# Mutating a nanobody against a DUF6455 protein

The target is a DUF6455 domain-containing protein from Rhodobacterales.

Target sequence: MYRHMWLTHEVARSVGVDLSAAMHDRSLDPRRYSEIVTKCRASGCDRACALHLSTLKNGQQEQVQDYCANKDLIDRLSKLKEQP

Starting nanobody, numbered sequentially along the chain: QVQLVESGGGLAKPGGSLRLSCVATGTIVKINVMGWYRQAPGKDRELVAEIRARGRAIYADSVKGRFTISRDDAKNAVYLQMSDLKSEDTAVYYCNILIFPSPYIVDDYDNYWGQGTRVTVSS

All structures and binding outcomes here are computed predictions, with no experiment behind them.

## The binder's CDR3 and CDR2 loops

Problem: Is the Ser102Arg variant predicted to bind better than, worse than or the same as the starting design?

Solution: Better, and the mutation is carried forward. Neither serine nor arginine at this CDR3 position keeps steady contact with the target, so the contacts do not explain the gain.

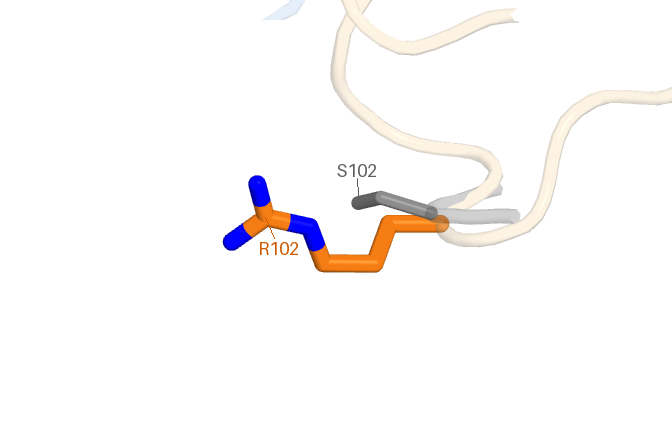
Ser102Arg, with the old side chain gray and the new one orange; target residues, blue in other close-ups, are too distant to be drawn. Only one of the repeated predictions is pictured each time, with dashes for its possible hydrogen bonds; only those that persist from model to model count as bonds in the text.

Problem: Is Arg54Asn/Tyr109Asn harmful or helpful to the modelled complex?

Solution: Very harmful, so Ser102Arg alone remains the best design so far. Binder Arg54 only grazes target Glu82, Gln83 and Pro84, while binder Tyr109 rests against target Arg76. With both asparagines, the nanobody cannot be placed reliably. Losing the ring against Arg76 is a plausible cause, but neither mutation is tested alone.

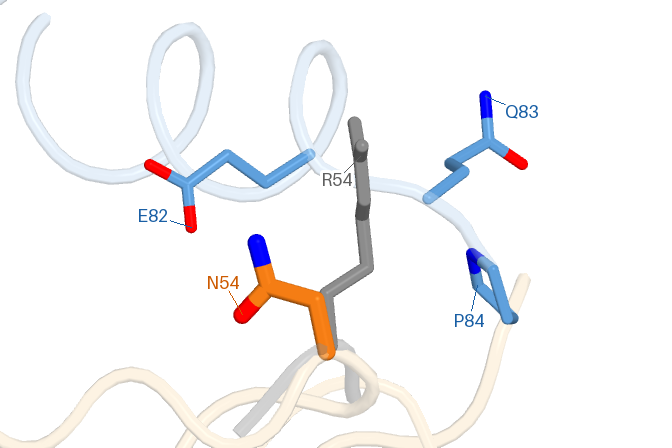
Arg54Asn near target Glu82, Gln83 and Pro84, with the variant overlaid on the earlier pose.

Problem: Is predicted binding preserved in the Leu98His variant?

Solution: No, it is greatly reduced, and leucine stays. Binder Leu98 lies against target Lys79, whereas the histidine variant finds no dependable binding position. A polar ring may be a poorer partner than leucine for the hydrocarbon part of a lysine side chain.

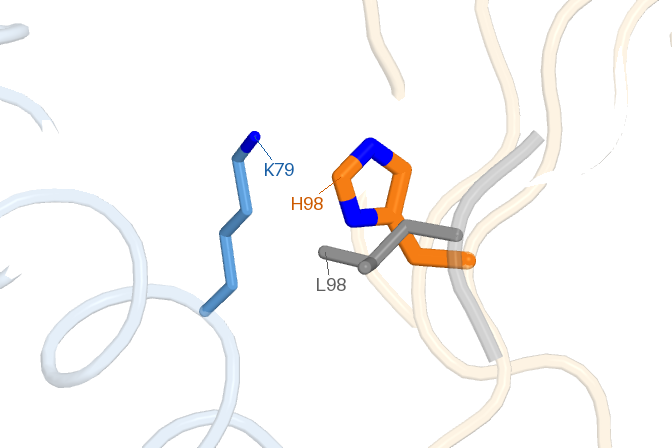
Leu98His beside target Lys79.

## Where CDR3 meets a target loop and helix

Problem: Would Val106Ile help or hurt the predicted interaction?

Solution: It hurts badly and is dropped. Binder Val106 nestles among target Leu28, Leu73, Arg76 and Leu77, and its backbone hydrogen-bonds to Arg76 and the backbone of target Ser27. Isoleucine keeps these bonds but trades packing against Leu28 and Leu73 for Ser27 and Leu80, suggesting that its extra carbon does not fit the same niche. Elsewhere, binder Tyr109 gains a hydrogen bond to target Arg76, and binder Ala53 loses contact with target Pro84.

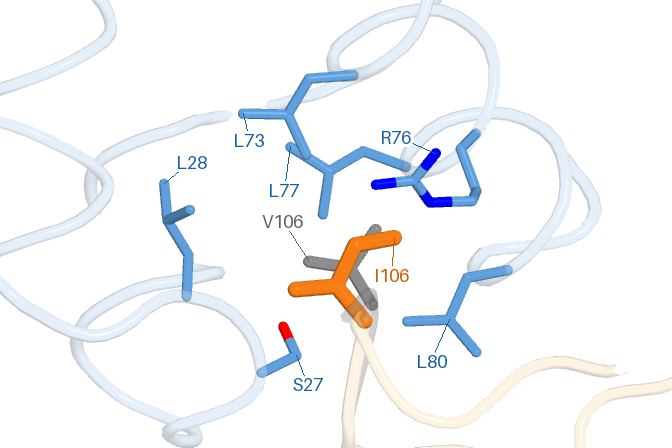
Val106Ile among target Ser27, Leu28, Leu73, Arg76, Leu77 and Leu80.

Problem: Is Val106Ser better, worse or the same for predicted binding, compared with the best design so far?

Solution: Far worse, so valine stays. The variant has no trustworthy placement on the target. Serine is small and polar, and probably cannot replace valine's hydrophobic contact with the target's leucines.

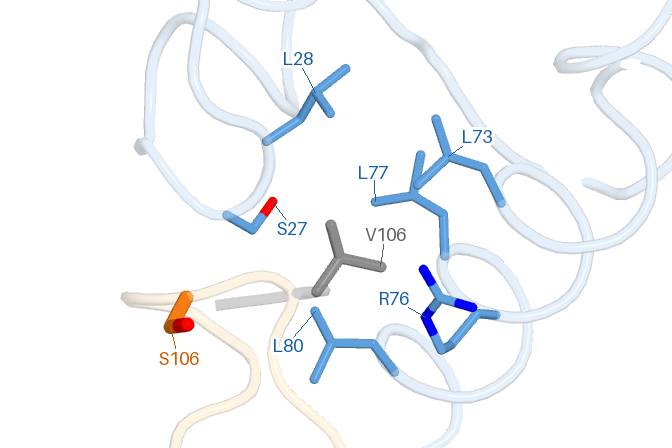
Val106Ser overlaid on the earlier pose, near target Leu28, Leu73, Arg76 and Leu77.

## Along the target's C-terminal helix and tail

Problem: Is Ala53Ser expected to be harmful or helpful to the complex?

Solution: Neither; it is roughly neutral and is not kept. In CDR2, Ala53 sits against target Pro84, while serine only brushes Gln83 and Pro84. Neighbouring binder Arg54 gains contact with target Glu82, so these small changes may offset each other.

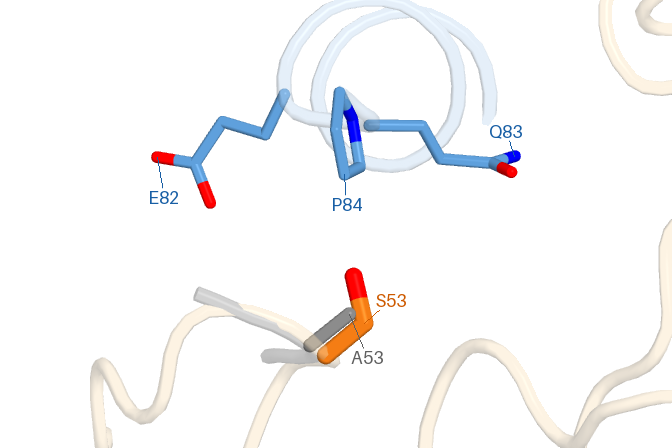
Ala53Ser beside target Glu82, Gln83 and Pro84.

Problem: Does the Phe100Glu variant preserve binding in the prediction?

Solution: No, predicted binding falls sharply, and phenylalanine stays. Binder Phe100 spans Arg76, Lys79 and Leu80 on the target helix, but the variant settles into no convincing arrangement. Although glutamate could pair with the positive residues, this surface seems to favor a broad nonpolar side chain.

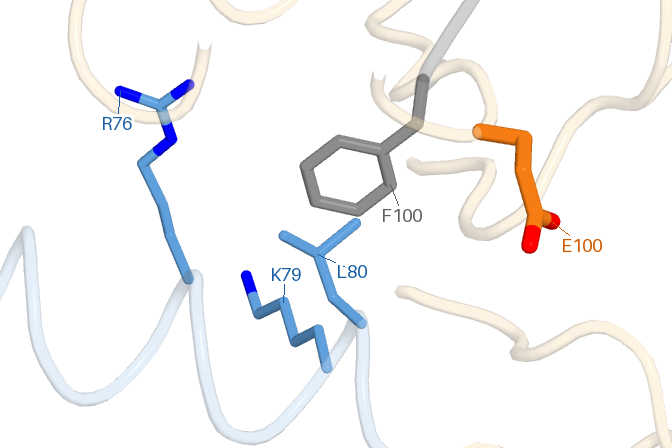
Phe100Glu facing target Arg76, Lys79 and Leu80.

Problem: Would Leu98Met/Asp107Ser help or hurt the modelled interaction?

Solution: The pair hurts greatly and is discarded. At binder position 98, methionine contacts target Arg76 where leucine contacted Lys79. Binder Ser107 still touches target Arg32 but lacks aspartate's salt bridges to Arg32 and Arg76. A new contact between binder Arg54 and target Glu82 does not compensate. The lost charge pairing is a likely cause, though methionine may contribute.

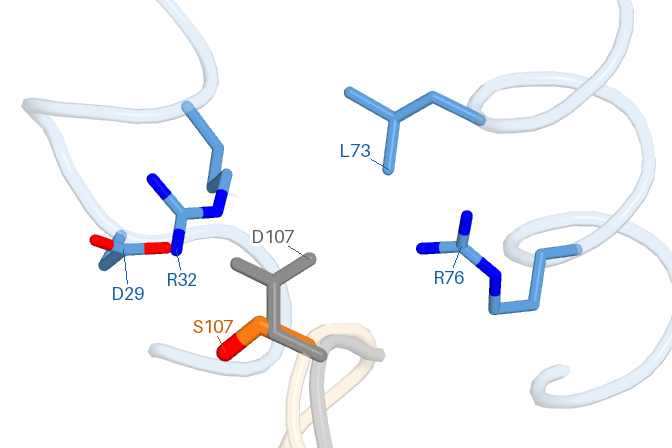
Asp107Ser near target Asp29, Arg32, Leu73 and Arg76.

Problem: Is Arg52Gln/Tyr109Ala predicted to bind better than, worse than or the same as the best design so far?

Solution: Much worse, and neither mutation is kept. Binder Arg52 hydrogen-bonds to target Ser78, lies against Lys79 and Glu82, and forms a salt bridge with Glu82. Glutamine is shorter and uncharged, and alanine removes the binder's Tyr109 ring from target Arg76. No reliable complex emerges, and either loss could be responsible.

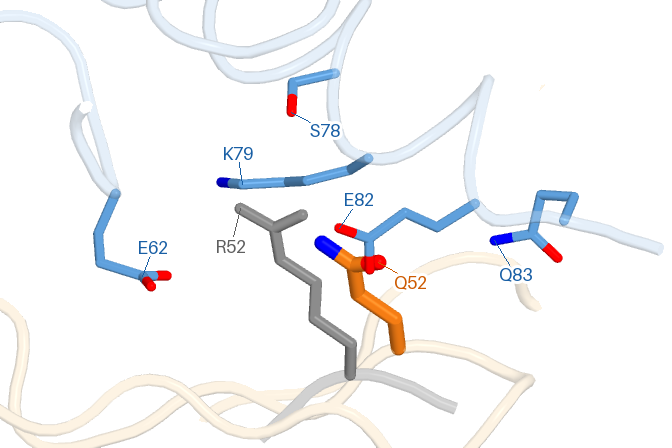
Arg52Gln near target Glu62, Ser78, Lys79, Glu82 and Gln83.

## CDR3 beside the target's Ser27

Problem: Is Val106Gln harmful or helpful to the computed complex?

Solution: Very harmful, so it is dropped. The nanobody's position on the target becomes uncertain. Glutamine is longer and more polar than valine, and both traits probably suit target Leu28, Leu73 and Leu77 poorly.

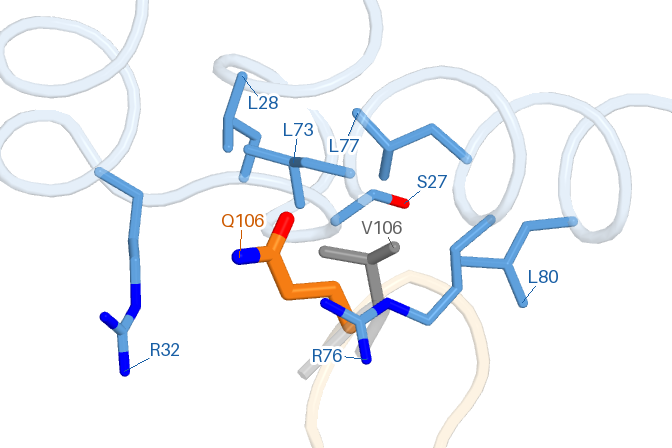
Val106Gln with target residues including Ser27, Leu28, Leu73, Arg76 and Leu77.

Problem: Is predicted binding preserved with Val106Trp/Asp107Asn?

Solution: No, it is much reduced, and both mutations are set aside. The variant lacks a well-defined binding position. Tryptophan is probably too bulky for valine's niche, and asparagine lacks the charge that pairs with target Arg32 and Arg76. This trial cannot separate the two effects.

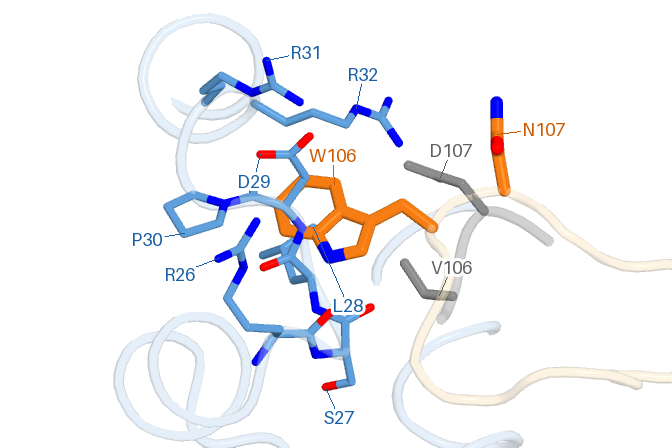
Val106Trp/Asp107Asn overlaid on the earlier pose, beside target Arg26 through Arg32.

Problem: Would Ile105Glu help or hurt the predicted interaction?

Solution: It hurts, though less than the mutations at position 106, and is not kept. Binder Ile105 skims target Ser27 and Leu80, while glutamate skims only Leu80. Binder Val106 also loses contact with target Leu28, so the cost may come from disturbing this neighbour.

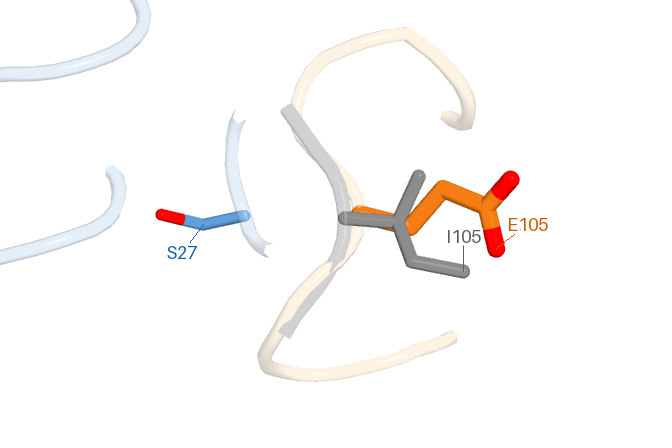
Ile105Glu beside target Ser27.

## The binder's loops around the target's C-terminal region

Problem: Is Arg56Asp/Phe100Trp better, worse or the same for predicted binding?

Solution: Far worse, leaving the best design so far unchanged. Binder Arg56 forms a salt bridge with target Glu82, which aspartate would be expected to repel. Tryptophan may also crowd the place of binder Phe100 on the target helix. The variant cannot be positioned with confidence, and neither mutation can be singled out.

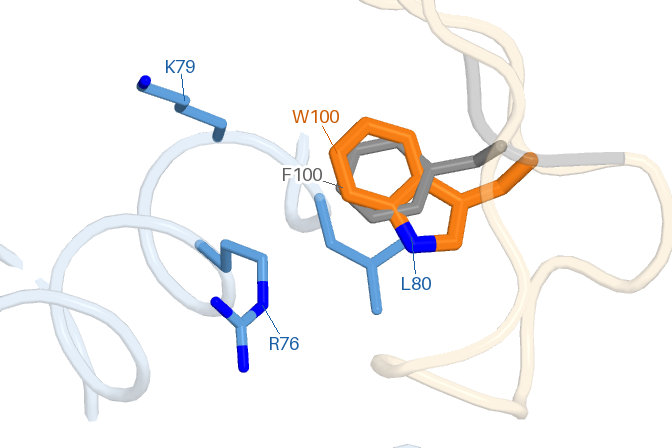
Phe100Trp facing target Arg76, Lys79 and Leu80.

Problem: Is Lys30Phe harmful or helpful to the modelled complex?

Solution: Helpful, and it joins Ser102Arg in the best design so far. At this CDR1 position, both lysine and phenylalanine rest against target Pro84. Aromatic rings often stack well on proline, which may explain the gain.

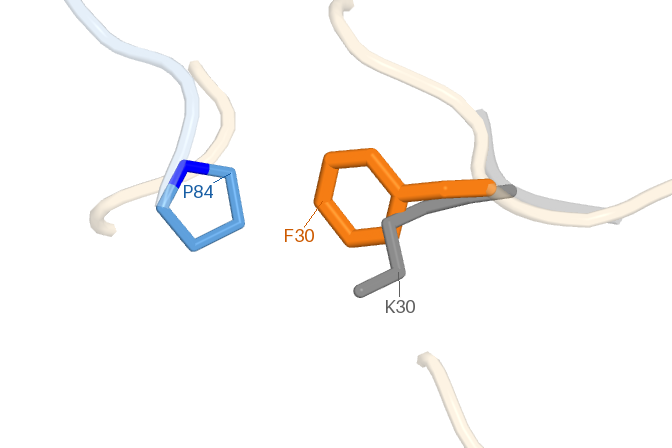
Lys30Phe beside target Pro84.

Problem: With Lys30Phe in place, is predicted binding preserved in the Val106Ile variant?

Solution: No, it is again greatly reduced, and valine stays. Isoleucine retains target Arg76 and Leu77 and reaches Leu80, but loses Leu28, Leu73 and, this time, the backbone hydrogen bond with Ser27. Binder Tyr104 also loses its packing against target Leu80 and Gln83. The repeat supports the idea of a tight size limit at position 106.

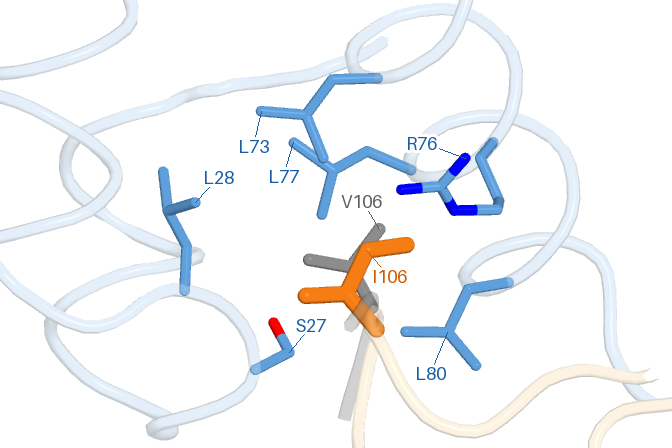
Val106Ile among target Ser27, Leu28, Leu73, Arg76, Leu77 and Leu80.

Problem: Would Ile31Asp/Tyr104Leu help or hurt the predicted interaction?

Solution: The pair helps and is kept. Binder Ile31 has no steady target contact, whereas Asp31 touches target Pro84 and hydrogen-bonds through its backbone to Gln83. Binder Leu104 keeps tyrosine's contacts with target Leu80 and Gln83.

Elsewhere, binder Glu50 gains packing against target Lys79, binder Phe100 reaches target Gln83, and binder Arg102 hydrogen-bonds to the backbone of target Pro84. Binder Phe30 loses its contact with that proline. The loops seem to fit the target's tail better, but neither mutation alone can be credited.

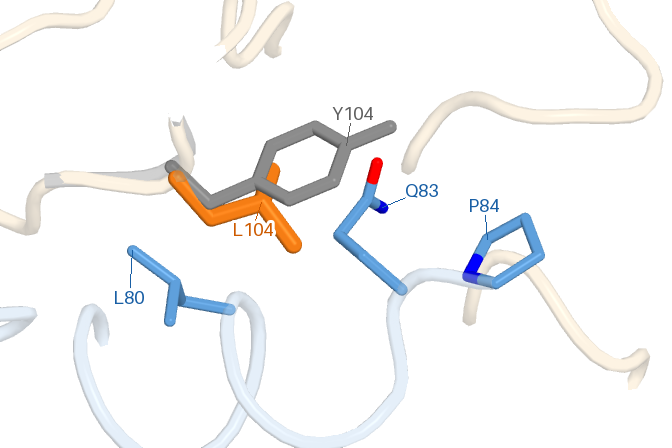
Tyr104Leu near target Leu80, Gln83 and Pro84.

## The whole interface

The best design overall carries Lys30Phe/Ile31Asp/Ser102Arg/Tyr104Leu. Its interface is modelled with confidence, and it is predicted to bind far better than the starting nanobody.

Final sequence: QVQLVESGGGLAKPGGSLRLSCVATGTIVFDNVMGWYRQAPGKDRELVAEIRARGRAIYADSVKGRFTISRDDAKNAVYLQMSDLKSEDTAVYYCNILIFPRPLIVDDYDNYWGQGTRVTVSS

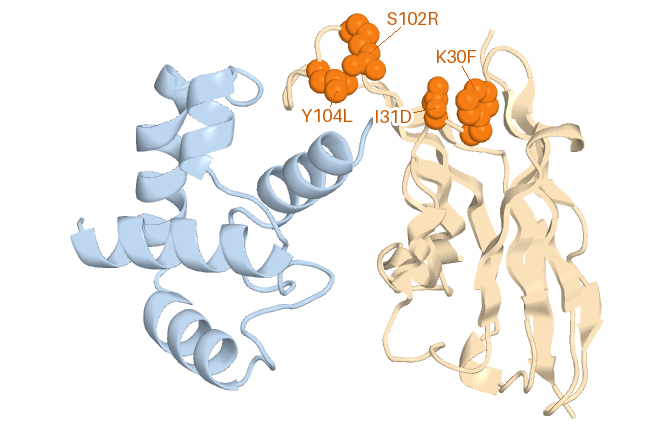
The final complex, with the target pale blue, the binder pale orange and the mutated side chains as orange spheres.

The predictions favor a binder that covers the target's C-terminal helix with well-fitted nonpolar side chains. They favor valine at 106 among the target's leucines, phenylalanine at 100 across target Arg76, Lys79 and Leu80, and leucine at 98 against Lys79. Every polar replacement tried at these positions fares poorly, as does even a slight enlargement at 106.

Around this core, the predictions favor complementary charges: binder Asp107 for target Arg32 and Arg76, and binder Arg52 and Arg56 for target Glu82. Removing these charges or the binder's Tyr109 ring looks risky, although that evidence comes only from paired mutations. The salt bridges from binder Glu50 and Lys64 to target Lys79 and Glu62, respectively, go untested.

The predicted gains come from binder positions 30, 31, 102 and 104, around the target's tail. Overall, the predictions favor leaving the core intact, avoiding glutamate at 105, and refining this edge with Phe30, Arg102 and the combination of Asp31 and Leu104.